Engineer: The target is the chromophore lyase CpcS/CpeS from Paulinella.

Target sequence: MNKAETAMMVFPPSSIEDFLSLCTGQWMALCSSFELSKSENNWHSSEKSMITIELSSLEGKFKQVVINTTSNTATTRYFSLDGHFTSEDSSFGQWSFRTDGSLELTWRNLLREEEEHERIWFTKPNLRLCSKITLNPDSTLLEAKFHSEIRRLNQGII

Starting minibinder: DDDYKVKMSIDLGPFEEDDDPLYVKVSLKLVPKDGSNDVDKVAKLKISIVVEDPDDVKDVVKEKLKELLKALKDNKKLRKVVKKLLKKFD

Backbone model:
Amino acid sequence: MNKAETAMMVFPPSSIEDFLSLCTGQWMALCSSFELSKSENNWHSSEKSMITIELSSLEGKFKQVVINTTSNTATTRYFSLDGHFTSEDSSFGQWSFRTDGSLELTWRNLLREEEEHERIWFTKPNLRLCSKITLNPDSTLLEAKFHSEIRRLNQGII
Amino acid sequence: DDDYKVKMSIDLGPFEEDDDPLYVKVSLKLVPKDGSNDVDKVAKLKISIVVEDPDDVKDVVKEKLKELLKALKDNKKLRKVVKKLLKKFD
Repeated sequence: MNKAETAMMVFPPSSIEDFLSLCTGQWMALCSSFELSKSENNWHSSEKSMITIELSSLEGKFKQVVINTTSNTATTRYFSLDGHFTSEDSSFGQWSFRTDGSLELTWRNLLREEEEHERIWFTKPNLRLCSKITLNPDSTLLEAKFHSEIRRLNQGII
Repeated sequence: DDDYKVKMSIDLGPFEEDDDPLYVKVSLKLVPKDGSNDVDKVAKLKISIVVEDPDDVKDVVKEKLKELLKALKDNKKLRKVVKKLLKKFD
């Protein structure tokens, strides 16, 4: 029997806590990036990455750490139950958990005056999808990124 | 619209190591039937996914195309390309 870490997770998730819990673990990710201001031959690319997502509670908030072990970078977000989140770079934004089980995030990068929209959802407990778009203040698209991610099971068992 | 054909290729392989789950690369291209070269940006779209179950390939590609279509509200040319590709998966 595979000792998959997600076997007893609630699916589809019905709350922000259940959703963030389902995000935890190790993921093999492929990102497709589209930058529409680039030349016609170089406007899209894709990259592989290995992702670890950790979750903990901190002062009535959910602290999520996303570690990209391929690039050795990390992002930390603090989710409040009132529909707001902050990140380690002092950005703040809003989250909305949708009835279809997806999580939507919106924030504004104040230094670059760019609006970021991110949607994260699962088609299965072990298949995680993410889209992120970056907009100018005039709402024109600068960049779109799309991830497909599969949970790394403890394959040392198999 | 009717002057293009869709070319699709699928590559399979392990993600990084031989024991890893399958890496699936789906390349979708609109190729002008008249040989024009001014549609490279419109004609080429690579969608790379990682799946365990090959039965998920169609659904994941379709979801990525739908999300891209939402992002392209202001780009009529690319929206046409993405819509045509989506019909391929219906």

Analyst: However believable, the structures and binding effects here are computed, not measured.

Engineer: How does F15V/K41N/A71L look for binding?

Analyst: Poor; predicted binding deteriorates. Binder loop residue F15 originally rests against target M28, A29 and K48, while K41 and A71 only graze the target. Valine may cover that patch less well, but the variant has no reliable pose, and any of the mutations could be responsible.

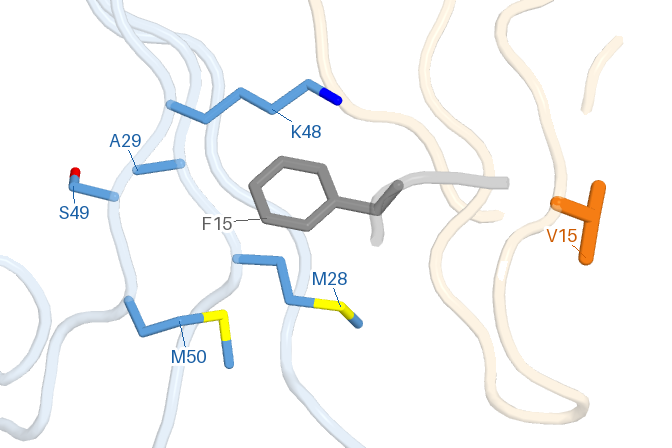
F15V, laid onto the earlier pose, near target M28, A29 and K48, with old side chains gray, new ones orange and target residues blue. Dashes in these pictures mark polar contacts in a single prediction; some don't hold up in repeat predictions, and the text doesn't count them.

Engineer: Would you keep S48K/V50P or drop it?

Analyst: Drop it; predicted binding suffers. On the binder's third strand, S48 hydrogen-bonds to target S46, and V50's backbone to target S148. Proline lacks a backbone NH and could disrupt the strand, or lysine could crowd the site. Without a dependable pose, both remain guesses.

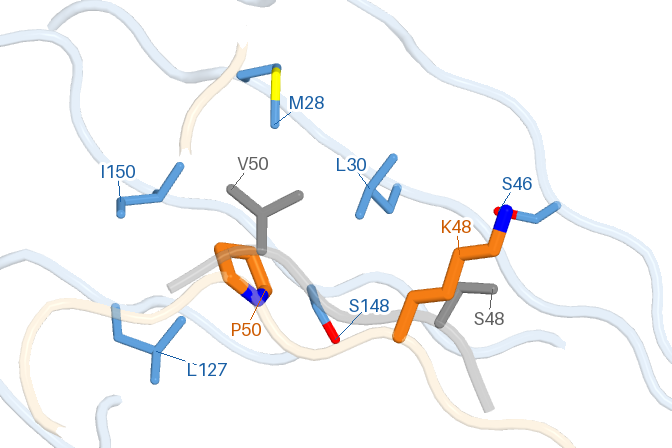
S48K/V50P with target L30, S46, S148 and I150.

Engineer: Does Y23Q retain less predicted affinity than the baseline?

Analyst: No, about the same. On the binder's second strand, glutamine keeps tyrosine's contact with target L30 but loses target K48. Binder F15 also loses contacts, yet the ring seems dispensable. The baseline stays.

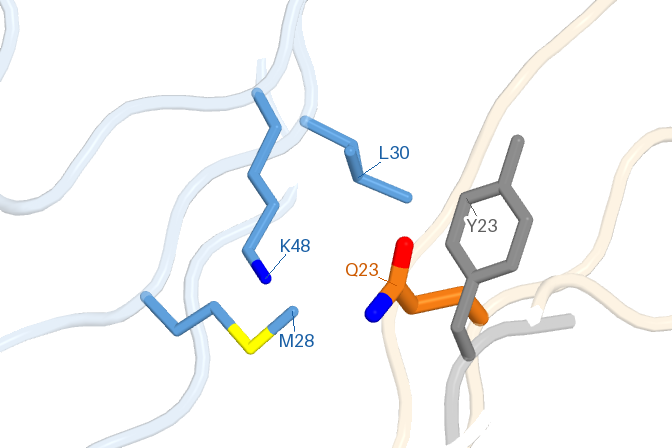
Y23Q with target M28, L30 and K48.

Engineer: How does K44Y/I49Y look?

Analyst: Very poor; predicted binding falls sharply. Both sit on the third strand, where K44's backbone hydrogen-bonds to target H44 and I49 skims target L30 and S148. The bulky rings may not fit, but no trustworthy pose emerges to check.

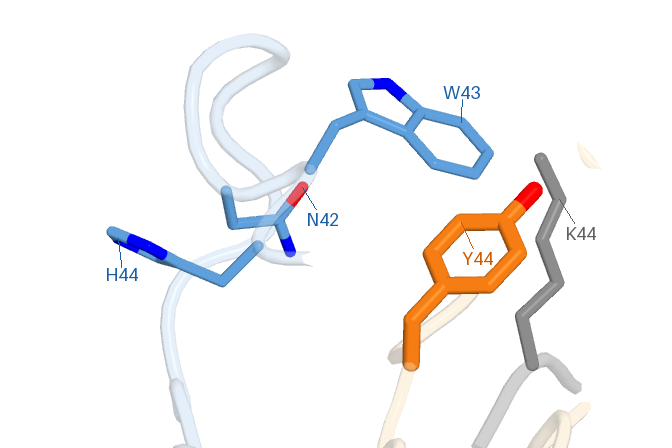
K44Y with target N42, W43 and H44.

Engineer: Keep or drop L45R?

Analyst: Drop it; modelled binding suffers badly. This strand leucine nestles against target F34 and W43. The variant has no convincing pose, plausibly because a charged arginine suits that aromatic patch poorly.

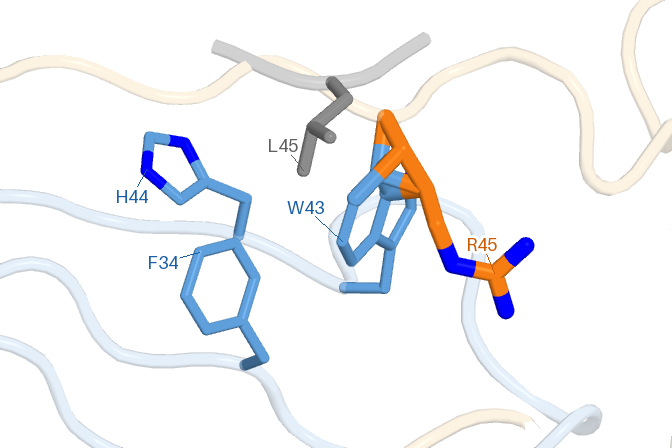
L45R with target F34, W43 and H44.

Engineer: Does E63D/K64L retain less predicted affinity?

Analyst: No, it holds much more and becomes the baseline. On the binder's first helix, D63 gives up glutamate's contact with target L129 but gains a hydrogen bond to target W121. L64 loses lysine's hydrogen bonds to target S32 and F146's backbone, while still lying against F146. Binder V50 and V60 pick up target M28 and L129. Removing a charge from this greasy surface may help, though neither mutation is tested alone.

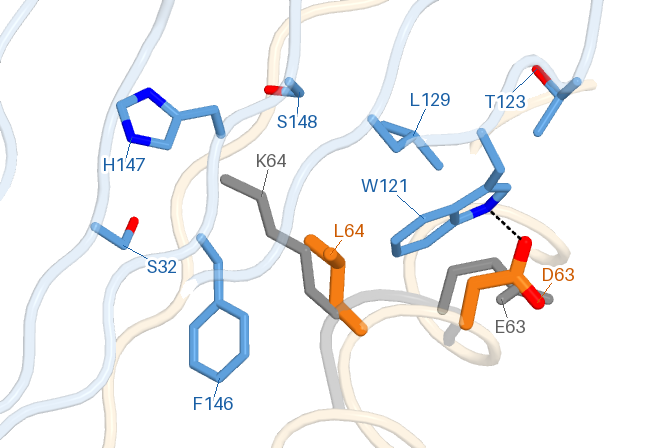
E63D/K64L with target S32, W121, L129 and F146.

Engineer: How does D20A/K46D look?

Analyst: Unremarkable, with predicted binding essentially unchanged, so the baseline stands. Binder loop residue 20 loses a faint contact with target R152. Strand residue 46 still leans on target H44 but loses its backbone hydrogen bond. Its positive charge appears unnecessary.

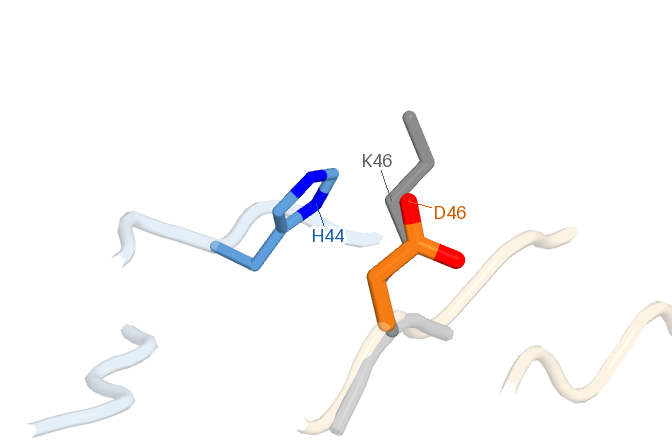
K46D with target H44.

Engineer: Would you keep P21A?

Analyst: Keep it as the baseline; predicted binding improves greatly. The loop proline sits against target M28 and I150, which alanine hardly reaches, and binder L68 and A71 lose contacts too. However, binder D18 gains a salt bridge to target R152. Removing the rigid proline may let the loop settle more favorably.

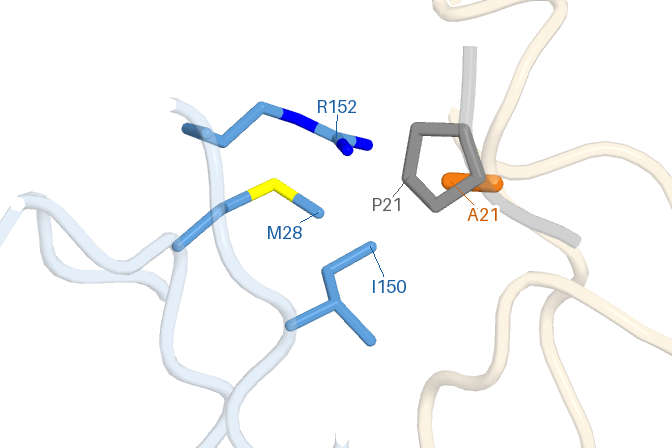
P21A with target M28, I150 and R152.

Engineer: Does K44T retain less predicted affinity?

Analyst: No, roughly the same, so lysine stays. K44 now only brushes target E35 and N42. Threonine, which suits strands, makes a backbone-to-backbone hydrogen bond with target S37, without evident benefit.

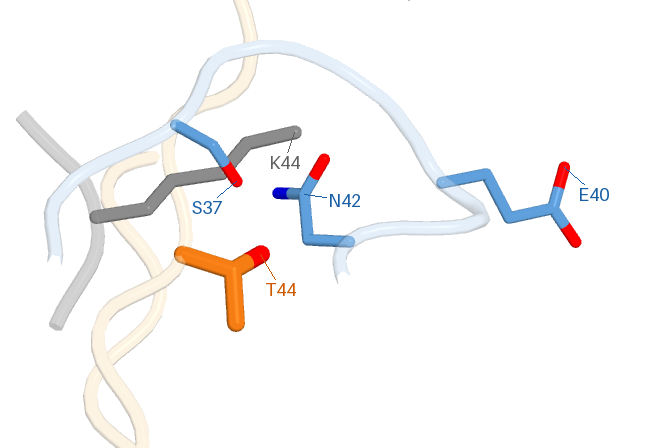
K44T with target S37, E40 and N42.

Engineer: How does N37H/V39D/D40Y look?

Analyst: Unremarkable; computed binding hardly moves, and the baseline stays. These binder loop positions have no lasting target contact before or after, which probably explains their tolerance. Elsewhere, binder E16 gains contact with target K48.

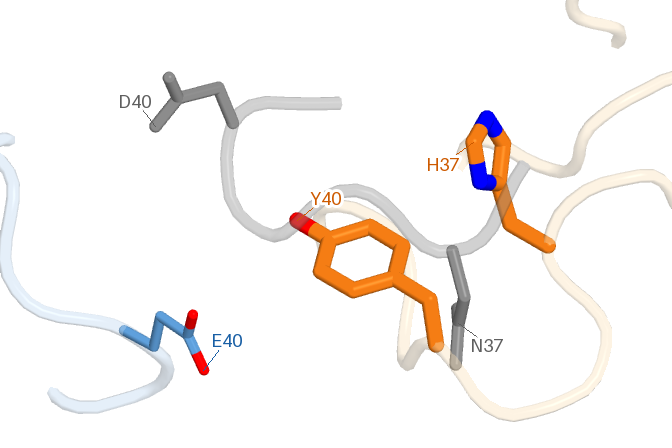
N37H and D40Y near target E40, with the old binder laid onto the new pose.

Engineer: Keep or drop K44A?

Analyst: Drop it; predicted binding suffers. Alanine only grazes target N42. Binder F15 loses target M28, L30 and K48, while binder D19 gains a salt bridge to target R152. Since threonine is tolerated, lost charge is an unlikely cause; alanine may support the strand less well.

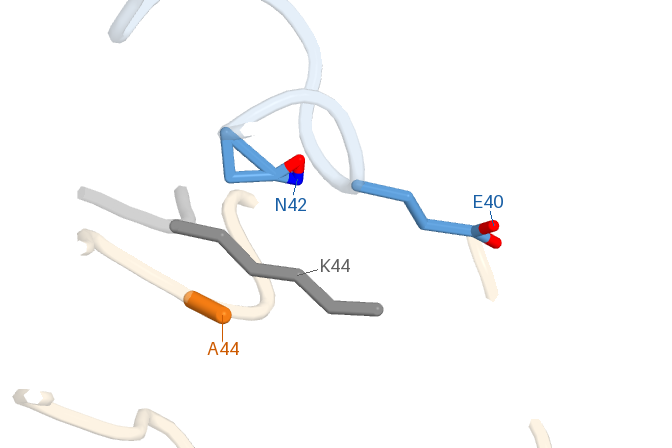
K44A with target E40 and N42.

Engineer: Does D56Y retain less predicted affinity?

Analyst: Yes, far less. On the first helix, tyrosine still touches target K124 and L127 but cannot make aspartate's salt bridge to K124. Binder F15 also slips off target L30. The missing charge pair is the likeliest cause.

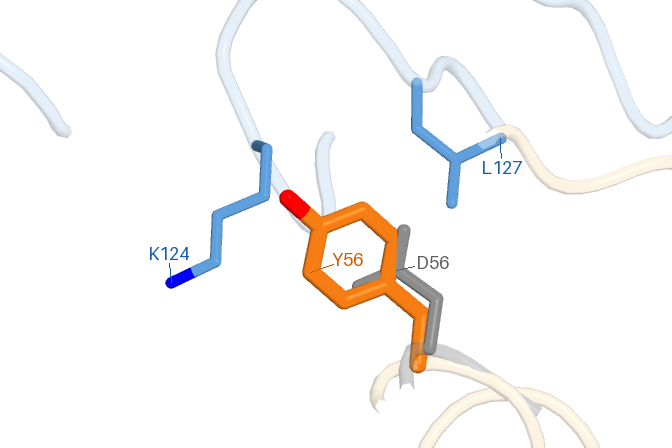
D56Y with target K124 and L127.

Engineer: How does D18Y/A43V/I49M look?

Analyst: Promising: predicted binding improves, making this the baseline. In the loop, Y18 trades the R152 salt bridge for packing against target M28 and K48 and a hydrogen bond to K48. Binder D20 takes over R152. On the strand, V43 newly reaches target N41, and M49 keeps isoleucine's contacts with target F146 and S148. Broader coverage may explain the gain, but no single mutation can claim it.

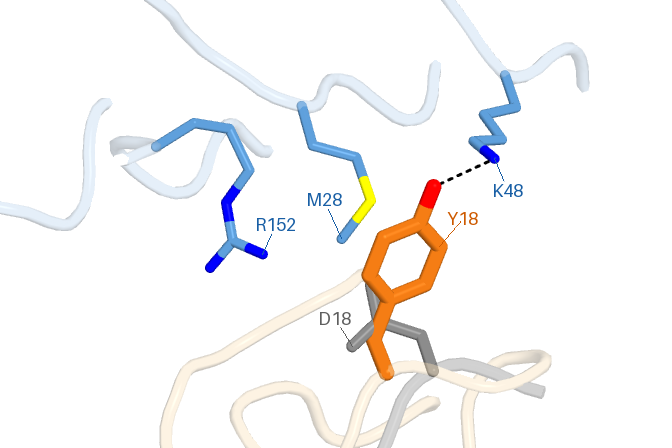
D18Y with target M28, K48 and R152.

Engineer: Would you keep I47L/L78K?

Analyst: Drop it; modelled binding weakens. Strand residue 47 touches target F34 either way, and K78, on the second helix, newly reaches target L36. Farther off, binder Y18 loses target K48 and binder D20 loses its salt bridge. The local contacts don't explain the decline.

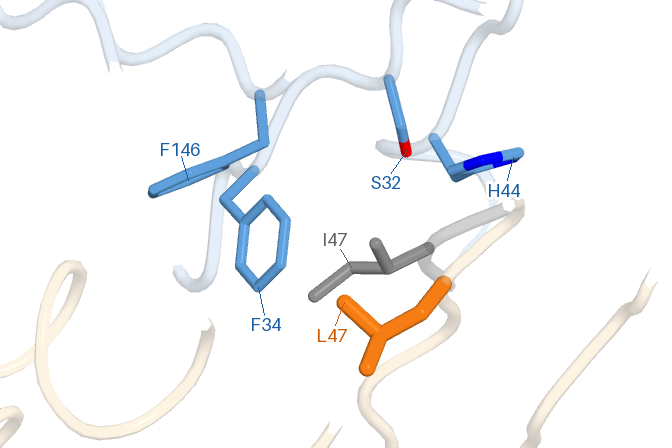
I47L with target S32, F34, H44 and F146.

Engineer: Does V42I/S48D/D59K retain less predicted affinity?

Analyst: No, about the same, so the baseline stays. Binder D48 keeps serine's backbone hydrogen bond to target S32, adding contact with target L30 and a hydrogen bond to target S46. Loop residue I42 skims target N42, and helix residue K59 reaches target T123. More contacts bring no clear gain.

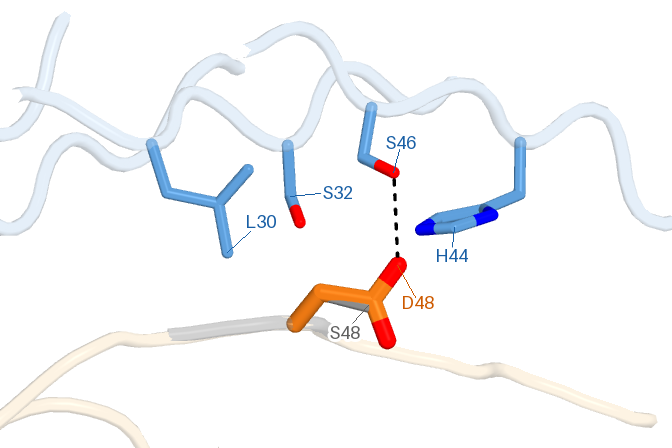
S48D with target L30, S32, H44 and S46.

Engineer: How does Y18D/I47L/L78K look?

Analyst: Poor; predicted binding deteriorates. Binder D18 gives up target M28 and K48 and reclaims R152, which binder D20 loses. L47 still meets target F34, while K78 has no stable contact. I47L/L78K also fares worse with Y18 present, so the reversion can't be singled out.

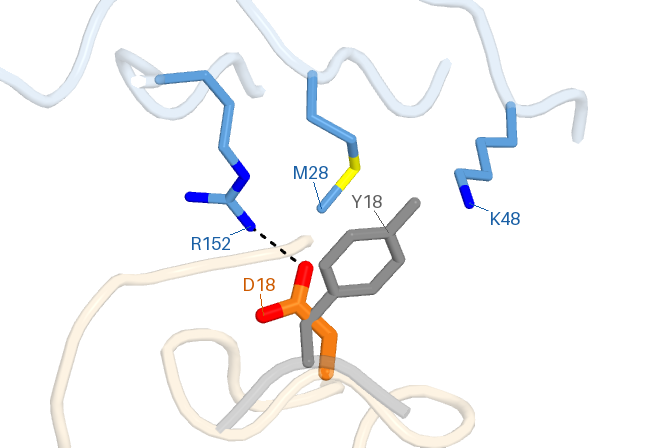
Y18D with target M28, K48 and R152.

Engineer: Keep or drop S48D alone?

Analyst: Either way; predicted binding doesn't really shift, so serine stays. Aspartate preserves the backbone bond to target S32 and adds a hydrogen bond to target S46. Perhaps stripping water from its charge offsets that gain.

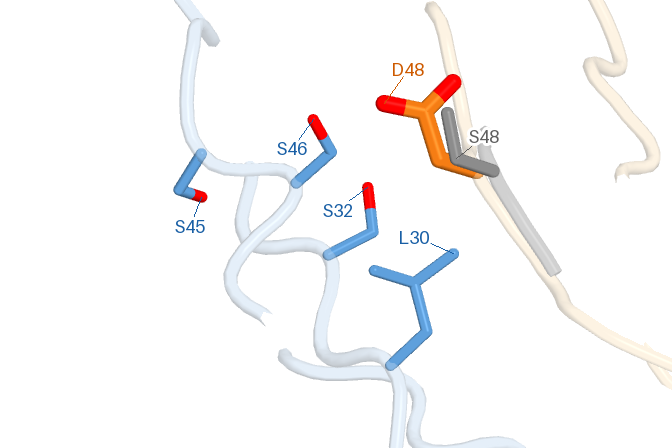
S48D with target L30, S32 and S46.

Engineer: Which design comes out best?

Analyst: The one combining E63D/K64L, P21A and D18Y/A43V/I49M. Its interface is confidently modelled, and it is predicted to bind far better than the start.

Final sequence: DDDYKVKMSIDLGPFEEYDDALYVKVSLKLVPKDGSNDVDKVVKLKISMVVEDPDDVKDVVKDLLKELLKALKDNKKLRKVVKKLLKKFD

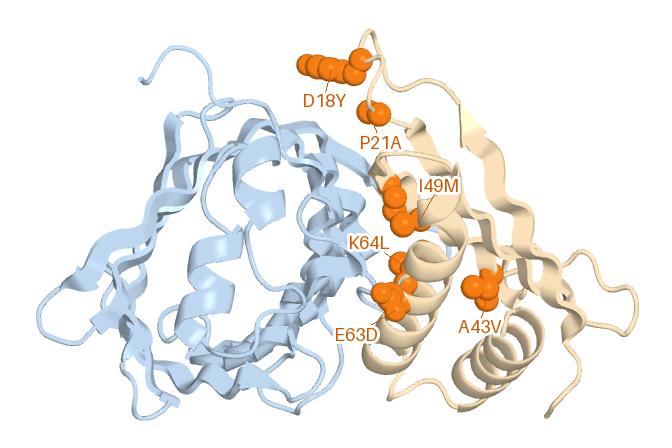
The final complex, with the target pale blue, the binder pale orange and side chains that differ from the start as orange spheres.

Engineer: What does this target want from a binder?

Analyst: The predictions favor a strand with backbone hydrogen bonds from binder 48 and 50 to target S32 and S148, and hydrophobic side chains at 47, 49 and 50 against target F34, F146 and I150. Alongside it, the helix does best with nonpolar V60 and L64 on target L129 and F146, and with acids: D56 for target K124, D63 for W121 and E67 for R119. Binder E52 and D53 also pair with K124.

In the loop, they favor alanine over proline at 21. The best design also has aromatic F15 and Y18 over target M28 and K48, with acidic E16 and D20 meeting target K48 and R152, though their individual worth is untested.

They argue against arginine at binder 45, alanine at 44 and tyrosine at 56. F15V/K41N/A71L, S48K/V50P, K44Y/I49Y and I47L/L78K are disfavored as combinations, with no single culprit established.